Student: The target is a DUF2524 family protein from Thermoactinomycetaceae. Its site is mostly helical, with nonpolar side chains flanked by polar and charged ones.

The target sequence is MDKSQSQDLQHTLSYLHNEINRIEAIAETLSTRARDHYHQLTNYEDKGLTDMAVEEQHAARQLATIQKMCITMAGKLGQLNEDGNGDNGWESGQVDQTH

The starting minibinder, 94 residues long, is EEEEEEEEEEIVERLEKLRKFIDRFLDYEDSFRERLRSLDEFLEDLDEGSRPPGHGPGPEHKDSQEKIDELLEFLKMYEEFLEEAEEEFRELLE

Backbone model:
Amino acid sequence: MDKSQSQDLQHTLSYLHNEINRIEAIAETLSTRARDHYHQLTNYEDKGLTDMAVEEQHAARQLATIQKMCITMAGKLGQLNEDGNGDNGWESGQVDQTH
Amino acid sequence: EEEEEEEEEEIVERLEKLRKFIDRFLDYEDSFRERLRSLDEFLEDLDEGSRPPGHGPGPEHKDSQEKIDELLEFLKMYEEFLEEAEEEFRELLE
């Protein structure tokens, strides 16, 4: 039971770490795509499309900020996962002395 | 010792808040991605409908104006969500 609870926490940390890395990548992609749309949208010389270009550029900047926060959080989650995983994976790879 | 146990409990609580934040954020990202895809399709249709000798969107683009307004409203709503998300994320980072 206690080992099952420890594995649940470790699974949760690994899950969150993967998901925050995924969000970071998506934020980068969407930010880039929104910036590319700016140039496309302003070519039409239309007020509505230009307004959309301005809003997409604002969203792109917000996504870039969130991307940076995701990178920081991924570092924190990786540090917690290393502490929670506990075995000092850098050990020689030997099991207990009985082996 | 009491301090170490309280710190561990706070970490678990913050992980749960982070988990809820991630789930909500992914839902909004899915919506945003879908709306960007719709915008891409709209622009492709606009280019086909407004071929070279015409002009921008053209005068028969009333449906186009409604779609532009809809996408604008979504973008503003998404920006509000991103503002809230940035604040929550900053608090989680401490």
């Amino acid at each position: 039971m206690d080992k099952s609870q420890s594995q649940d926490l470790q699974h949760t940390l690994s899950y969150l770490h993967n998901e925050i890395n995924r969000i970071e990548a998506i934020a980068e992609t969407l930010s880039t795509r929104a910036r590319d749309h700016y140039h496309q949208l302003t070519n039409y010389e239309d007020k509505g499309l230009t307004d959309m270009a301005v809003e997409e550029q604002h969203a792109a900047r917000q996504l870039a900020t969130i991307q940076k926060m995701c990178i920081t959080m991924a570092g924190k989650l990786g540090q917690l996962n290393e502490d929670g995983n506990g075995d000092n994976g850098w050990e020689s790879g030997q099991v207990d002395q009985t082996h | 010792e009491e301090e170490e146990e309280e710190e561990e409990e706070e970490i678990v609580e913050r992980l749960e808040k982070l988990r809820k934040f991630i789930d909500r954020f992914l839902d909004y990202e899915d919506s945003f991605r879908e709306r960007l895809r719709s915008l891409d399709e709209f622009l492709e249709d606009l280019d086909e409908g407004s071929r070279p000798p015409g002009h921008g969107p053209g005068p028969e683009h009333k449906d186009s104006q409604e779609k532009i307004d809809e996408l604008l409203e979504f973008l503003k709503m998404y920006e509000e969500f991103l503002e809230e998300a940035e604040e929550e994320f900053r608090e989680l980072l401490e």

How is each candidate judged?

Tutor: Against the parent, the best design so far. Every structure and effect here comes from computational prediction, not measurement.

Student: What does Leu39Ile, in the binder's first helix, do to complex formation?

Tutor: It is predicted to favour it, and is carried forward. Isoleucine keeps target His37 and Met52 and trades Leu41 for Glu56, while binder Phe42 gains target Leu49. Branching nearer the backbone may fit this spot better.

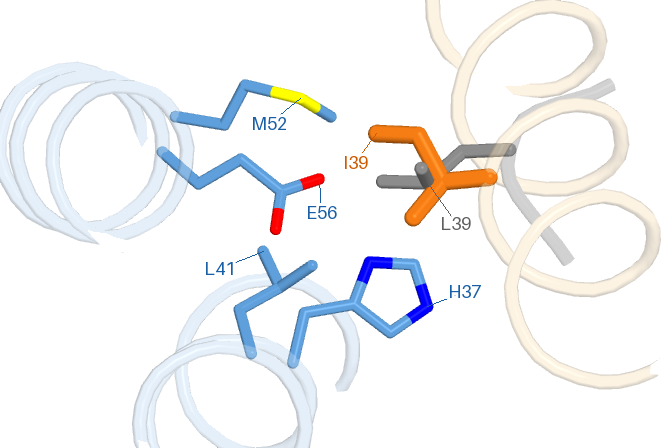
Leu39Ile beside target His37, Leu41, Met52 and Glu56, with the old side chain gray, the new orange and target residues blue. Each close-up shows one of several predicted models, with close polar atoms joined by dashes; a bond that most other predictions lack is treated as absent in the text.

Student: With Glu79Arg, in the second helix, would the binder hold on more firmly?

Tutor: No, about as firmly in the prediction, so the parent stays. A salt bridge replaces the like-charge pairing with target Glu55, but lost contacts with target Ala59 and Gln62 may offset it.

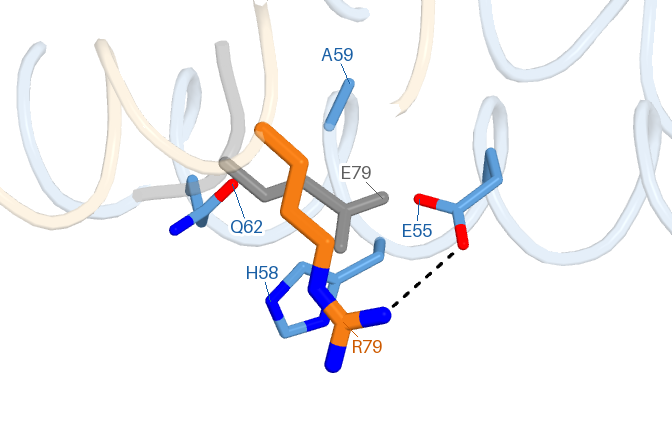
Glu79Arg with target Glu55, His58, Ala59 and Gln62.

Student: Does Ile39Leu/Leu82Ile give better affinity than the parent has?

Tutor: No, poorer predicted affinity. It undoes the earlier helpful substitution, and Ile82, in the binder's second helix, loses target Ala59 and Leu63. Both changes may contribute.

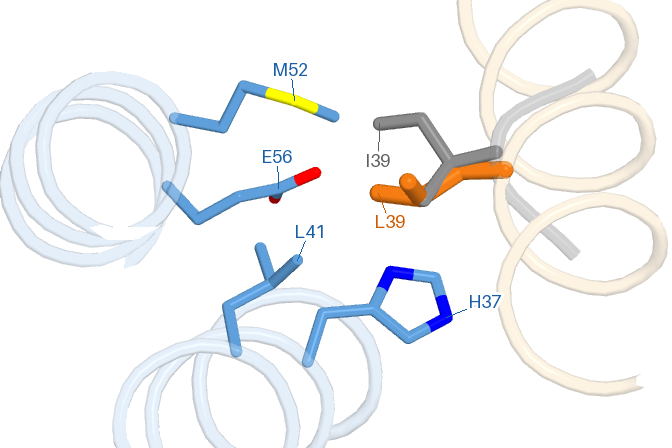
Ile39Leu with target His37, Leu41, Met52 and Glu56.

Student: Would Glu8Tyr/Leu92Tyr be a gain or a loss for binding?

Tutor: A predicted loss. Near the binder's ends, Glu8 rests against target Met1 and Leu92 grazes target Met73. The candidate cannot be placed reliably, so contacts offer no explanation.

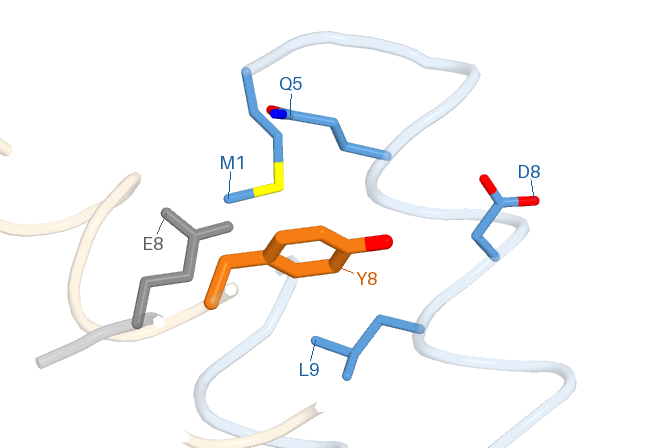
Glu8Tyr with target Met1, Gln5, Asp8 and Leu9.

Student: How does Gly54Glu, in the binder's loop, affect complex formation?

Tutor: It is predicted to make little difference. Glycine only brushes target Tyr44 and Glu45, and glutamate finds no lasting partner.

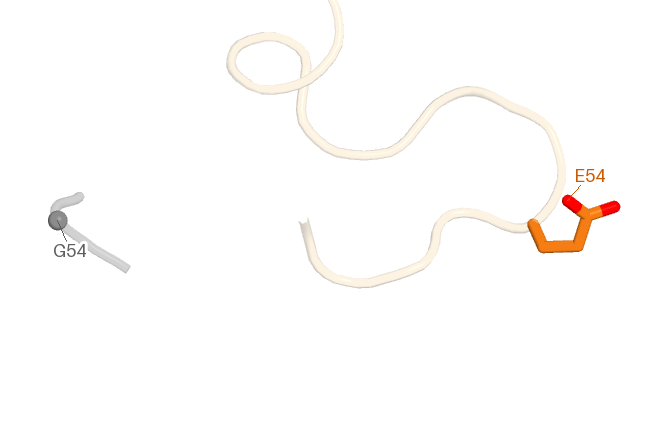
Gly54Glu, with the old binder laid onto the new pose and no target residue close enough to draw.

Student: Would Phe32Arg, in the first helix, make the hold firmer?

Tutor: Yes, far firmer as modelled, and this becomes the parent. Phenylalanine lies against target Leu30 and Leu63, whereas arginine has no stable target contact. Binder Leu43 also shifts from target Tyr44 to His37, but the contacts don't explain so large a gain.

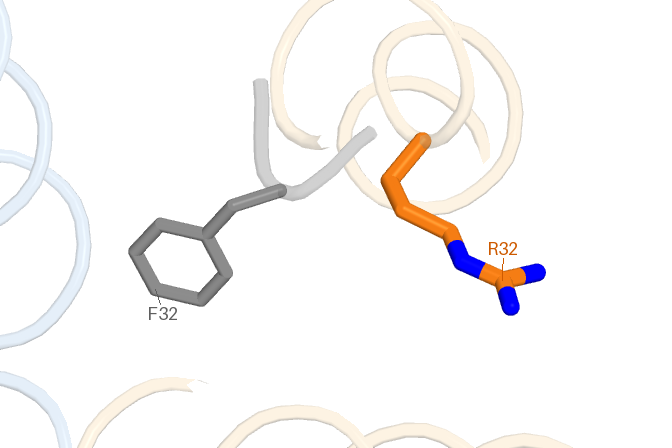
Phe32Arg, with the old binder laid onto the new pose and no target residue within drawing range.

Student: Does Leu82Val improve affinity?

Tutor: No, predicted affinity is poorer. Valine keeps target Gln62 and Leu63 but misses Ala59, and binder Glu79 loses packing and its backbone hydrogen bond with target Gln62. Leucine's reach and shape seem to matter here.

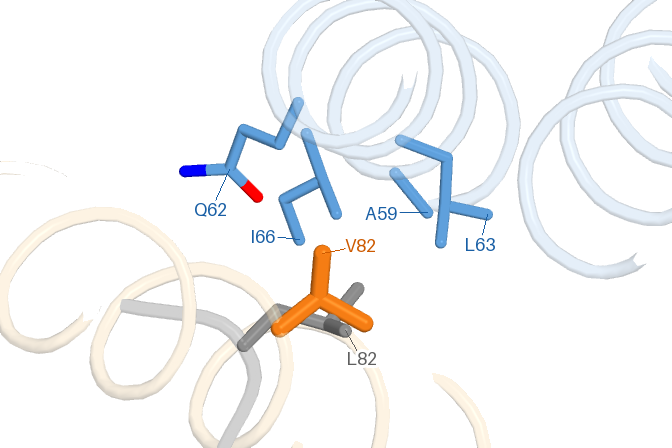
Leu82Val with target Ala59, Gln62, Leu63 and Ile66.

Student: Is Ile22Arg/Glu79Gln a gain or a loss?

Tutor: A large predicted loss. In the first helix, Arg22 gains a salt bridge to target Glu19 and a hydrogen bond to Tyr15, but gives up target Ile20, as does binder Phe89. Binder Gln79 scarcely reaches the target. The new polar bonds may not repay the lost packing, though neither substitution is isolated.

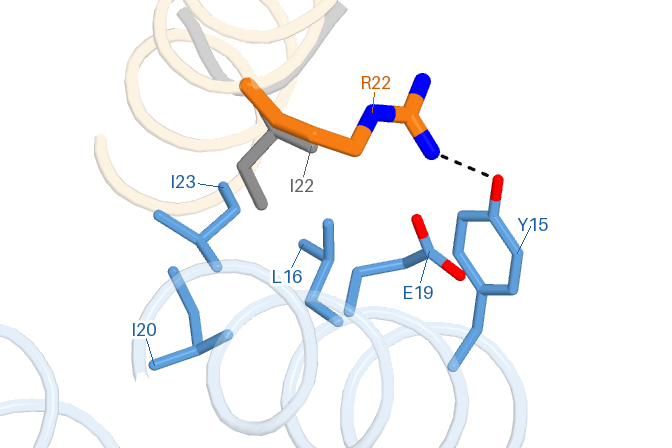
Ile22Arg with target Tyr15, Glu19, Ile20 and Ile23.

Student: What should Leu15Ile/Leu71Lys do to complex formation?

Tutor: It is expected to leave it essentially unaffected. Binder position 15 still meets target Leu13 and Leu16, and position 71 still meets target Met52, perhaps through lysine's hydrocarbon stem.

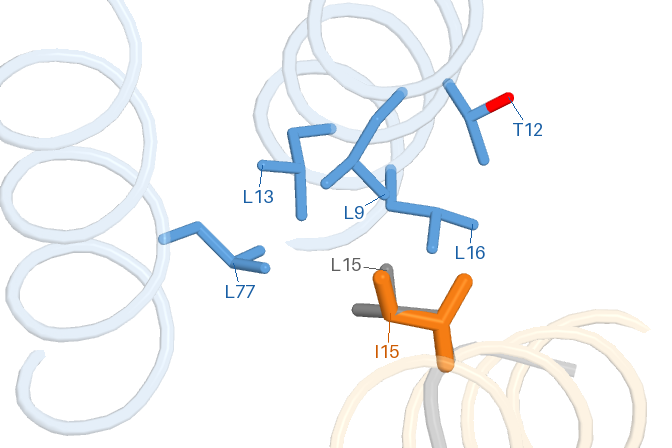
Leu15Ile with target Leu13, Leu16 and their neighbours.

Student: With Phe89Trp, late in the second helix, would the binder grip more firmly?

Tutor: No, far less firmly, by prediction. Tryptophan keeps target Ile20, Met69, Cys70 and Met73, and even adds Ile66. Contacts alone don't explain the drop, but the larger ring may crowd this nonpolar pocket.

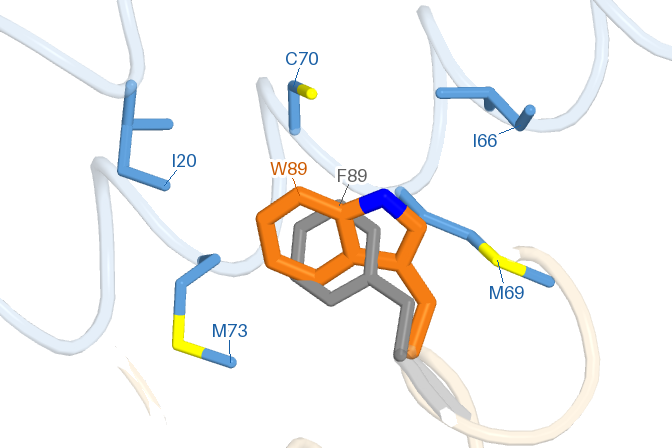
Phe89Trp with target Ile20, Ile66, Met69, Cys70 and Met73.

Student: Does Phe25Leu/Phe89Lys raise affinity?

Tutor: No, computed affinity is far poorer, with no trustworthy pose. In the parent's first helix, Phe25 touches target Ile23 and Ile66. Removing that ring, bringing a charge into the pocket around binder position 89, or both could be responsible.

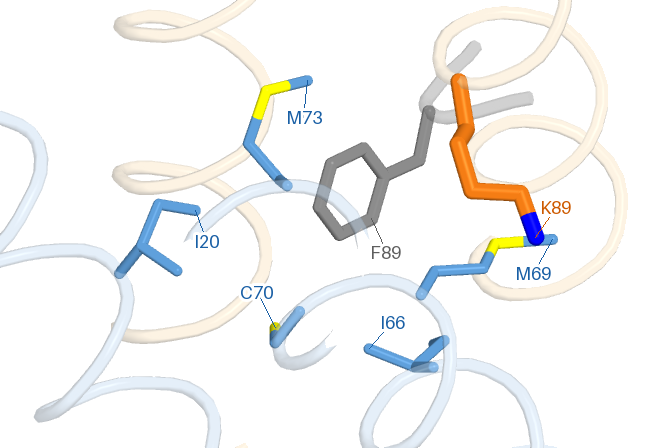
Phe89Lys, laid onto the earlier design's pose, with target Ile20, Ile66, Met69, Cys70 and Met73.

Student: Would binding gain or lose from Phe25Met/Glu83Arg?

Tutor: It is predicted to lose heavily. Methionine keeps target Ile23 but drops Ile66, while binder position 83 only skims target Gln62 either way. That suggests the ring matters, although the arginine could share the blame.

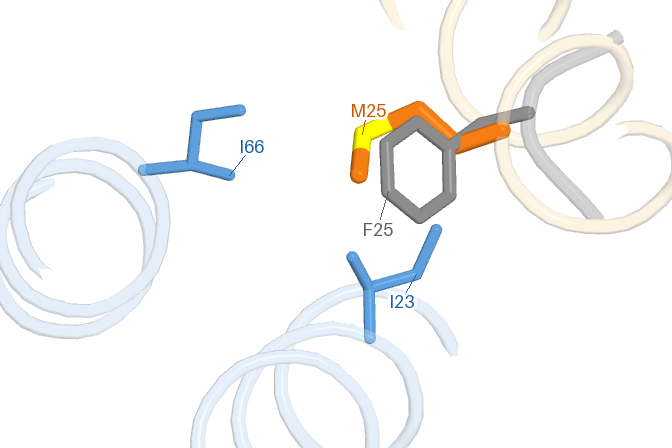
Phe25Met with target Ile23 and Ile66.

Student: How does complex formation respond to Glu83Pro?

Tutor: It is predicted to be disfavoured. Proline settles against target Gln62 and binder Phe25 gains contacts, but binder Leu18, Ile22 and Phe42 lose target Leu77, Ile20 and Leu49, respectively. Lacking a backbone amide hydrogen, proline may distort the second helix.

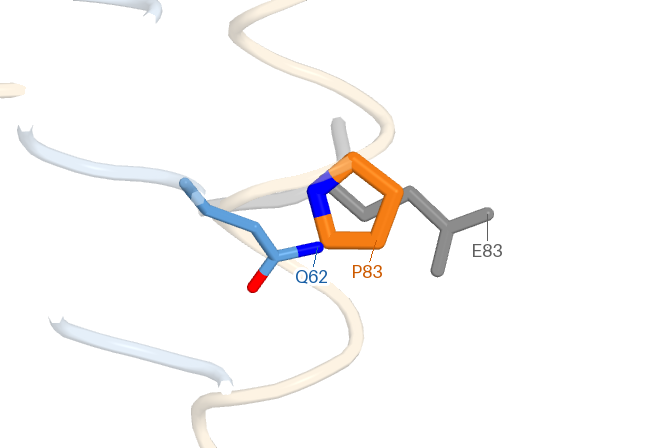
Glu83Pro with target Gln62.

Student: Would Glu79Arg/Glu83Asp give a firmer hold?

Tutor: Yes, the modelled hold is firmer, and both are carried forward. Arginine replaces likely repulsion from target Glu55 with a salt bridge and hydrogen-bonds to target His58. Aspartate hydrogen-bonds to target Gln62, which binder position 79 releases. Since Glu79Arg alone makes little difference on an earlier parent, the two may be complementary, but aspartate is untested alone.

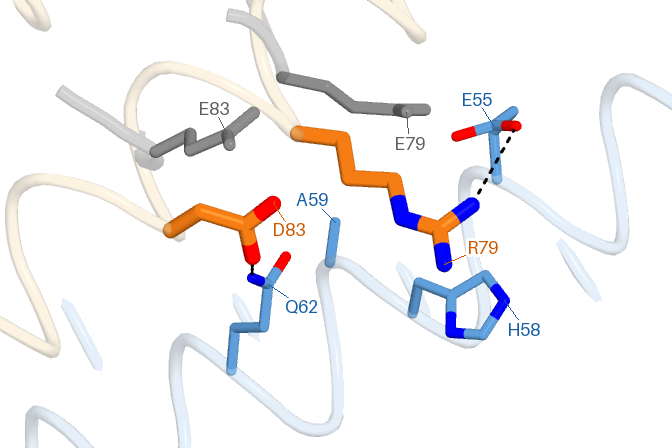
Glu79Arg/Glu83Asp with target Glu55, His58, Ala59 and Gln62.

Student: Does Ile22Val/Phe89Leu have better affinity than this parent?

Tutor: No, about equal predicted affinity. Valine loses target Ile20, and leucine retains only target Met69. Smaller nonpolar side chains seem tolerated here, despite the thinner packing.

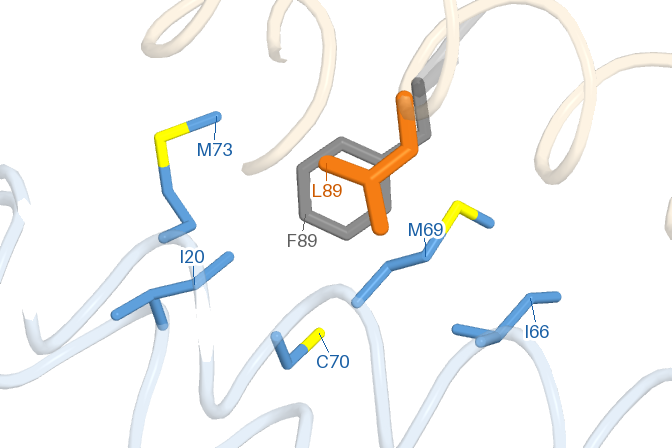
Phe89Leu with target Ile20, Ile66, Met69, Cys70 and Met73.

Student: Is Glu86Ile, in the second helix, a gain or a loss?

Tutor: Neither, as predicted. Isoleucine keeps target Thr65 and Met69 and adds Gln62 and Ile66, so extra contact need not bring a benefit.

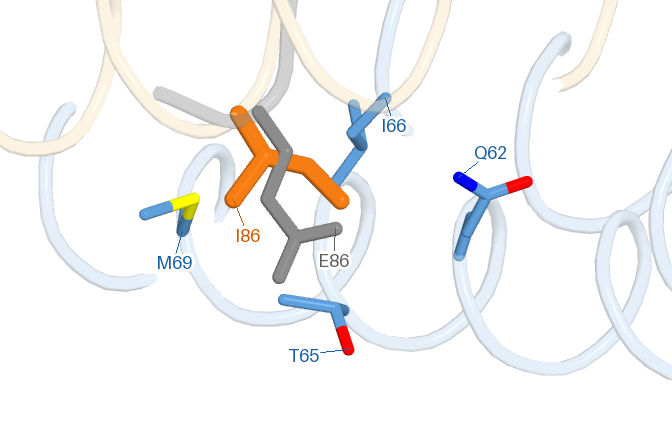
Glu86Ile with target Gln62, Thr65, Ile66 and Met69.

Student: What does Ile11Phe, early in the first helix, mean for complex formation?

Tutor: It is expected to disfavour it. The ring keeps target Leu80 and adds Leu9, but binder Phe89 loses target Ile66. The added bulk may disturb neighbouring packing.

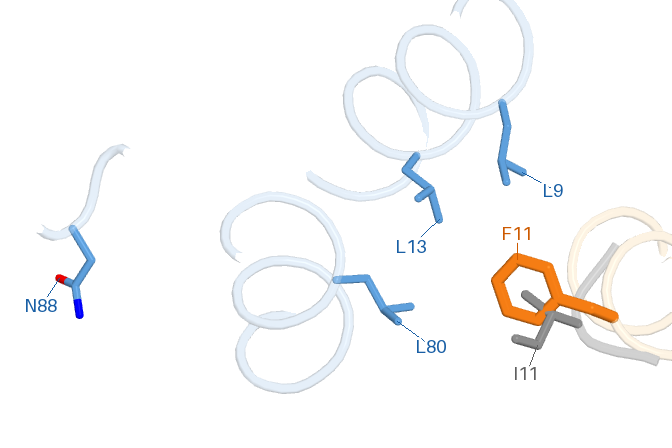
Ile11Phe with target Leu9, Leu13, Leu80 and Asn88.

Student: With Leu36Asn/Gln65Arg, would the binder hold more firmly?

Tutor: No, the predicted hold is much the same. Position 36, in the first helix, switches from target Arg33 to His37, while position 65, in the second, has no consistent partner either way. Contacts gained and lost elsewhere may balance.

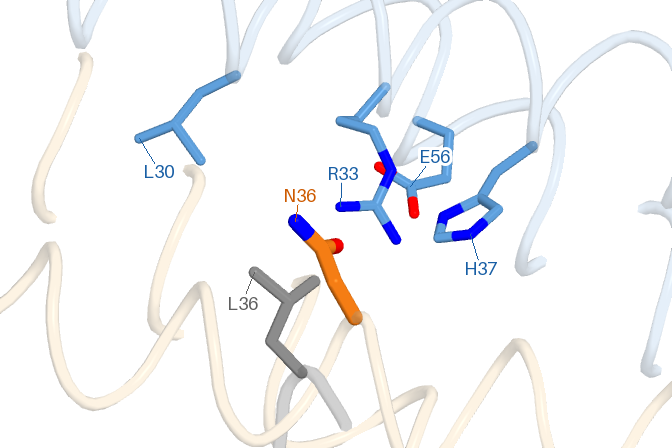
Leu36Asn with target Leu30, Arg33, His37 and Glu56.

Student: Does Glu29Asn, in the first helix, give better affinity?

Tutor: No, computed affinity is about equal. Glutamate leans on target Leu30, which the shorter asparagine hardly reaches, suggesting that contact matters little.

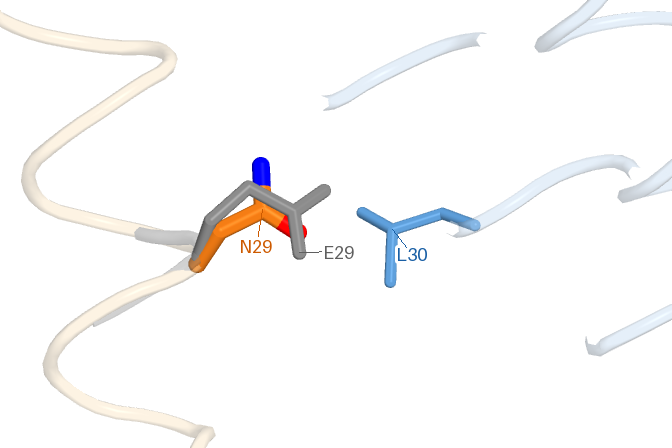
Glu29Asn with target Leu30.

Student: Which design is best overall?

Tutor: The one carrying Phe32Arg/Leu39Ile/Glu79Arg/Glu83Asp. It is predicted to bind far better than the start, with a confidently modelled interface.

Its sequence is EEEEEEEEEEIVERLEKLRKFIDRFLDYEDSRRERLRSIDEFLEDLDEGSRPPGHGPGPEHKDSQEKIDELLEFLKMYREFLDEAEEEFRELLE

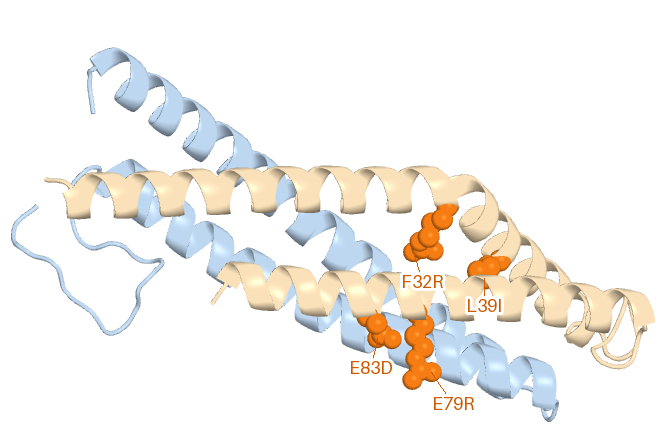
The final complex, with the target pale blue, the binder pale orange and side chains that differ from the start as orange spheres.

Student: What does this target want from a binder?

Tutor: The predictions favour a long nonpolar face across two helices. Binder Leu15, Leu18, Ile22 and Phe25 cover the target from Leu13 to Ile23, while binder Ile68, Leu75, Leu82, Phe89 and Leu93 follow it from Gly48 to Lys76. On the binder, they favour isoleucine at 11 and 39, leucine at 82, probably phenylalanine at 25, and a nonpolar residue no larger than phenylalanine at 89.

Polar partners border that face: binder Asp40 for target Arg33 and His37, binder Arg79 for target Glu55 and His58, and binder Asp83 for target Gln62. Arginine is strongly preferred to phenylalanine at binder position 32, for unclear reasons.

The predictions argue against extra bulk at binder positions 11 and 89, valine at 82 and proline at 83. Positive charge at 22 or 89 also looks best avoided, though that evidence comes only from paired substitutions.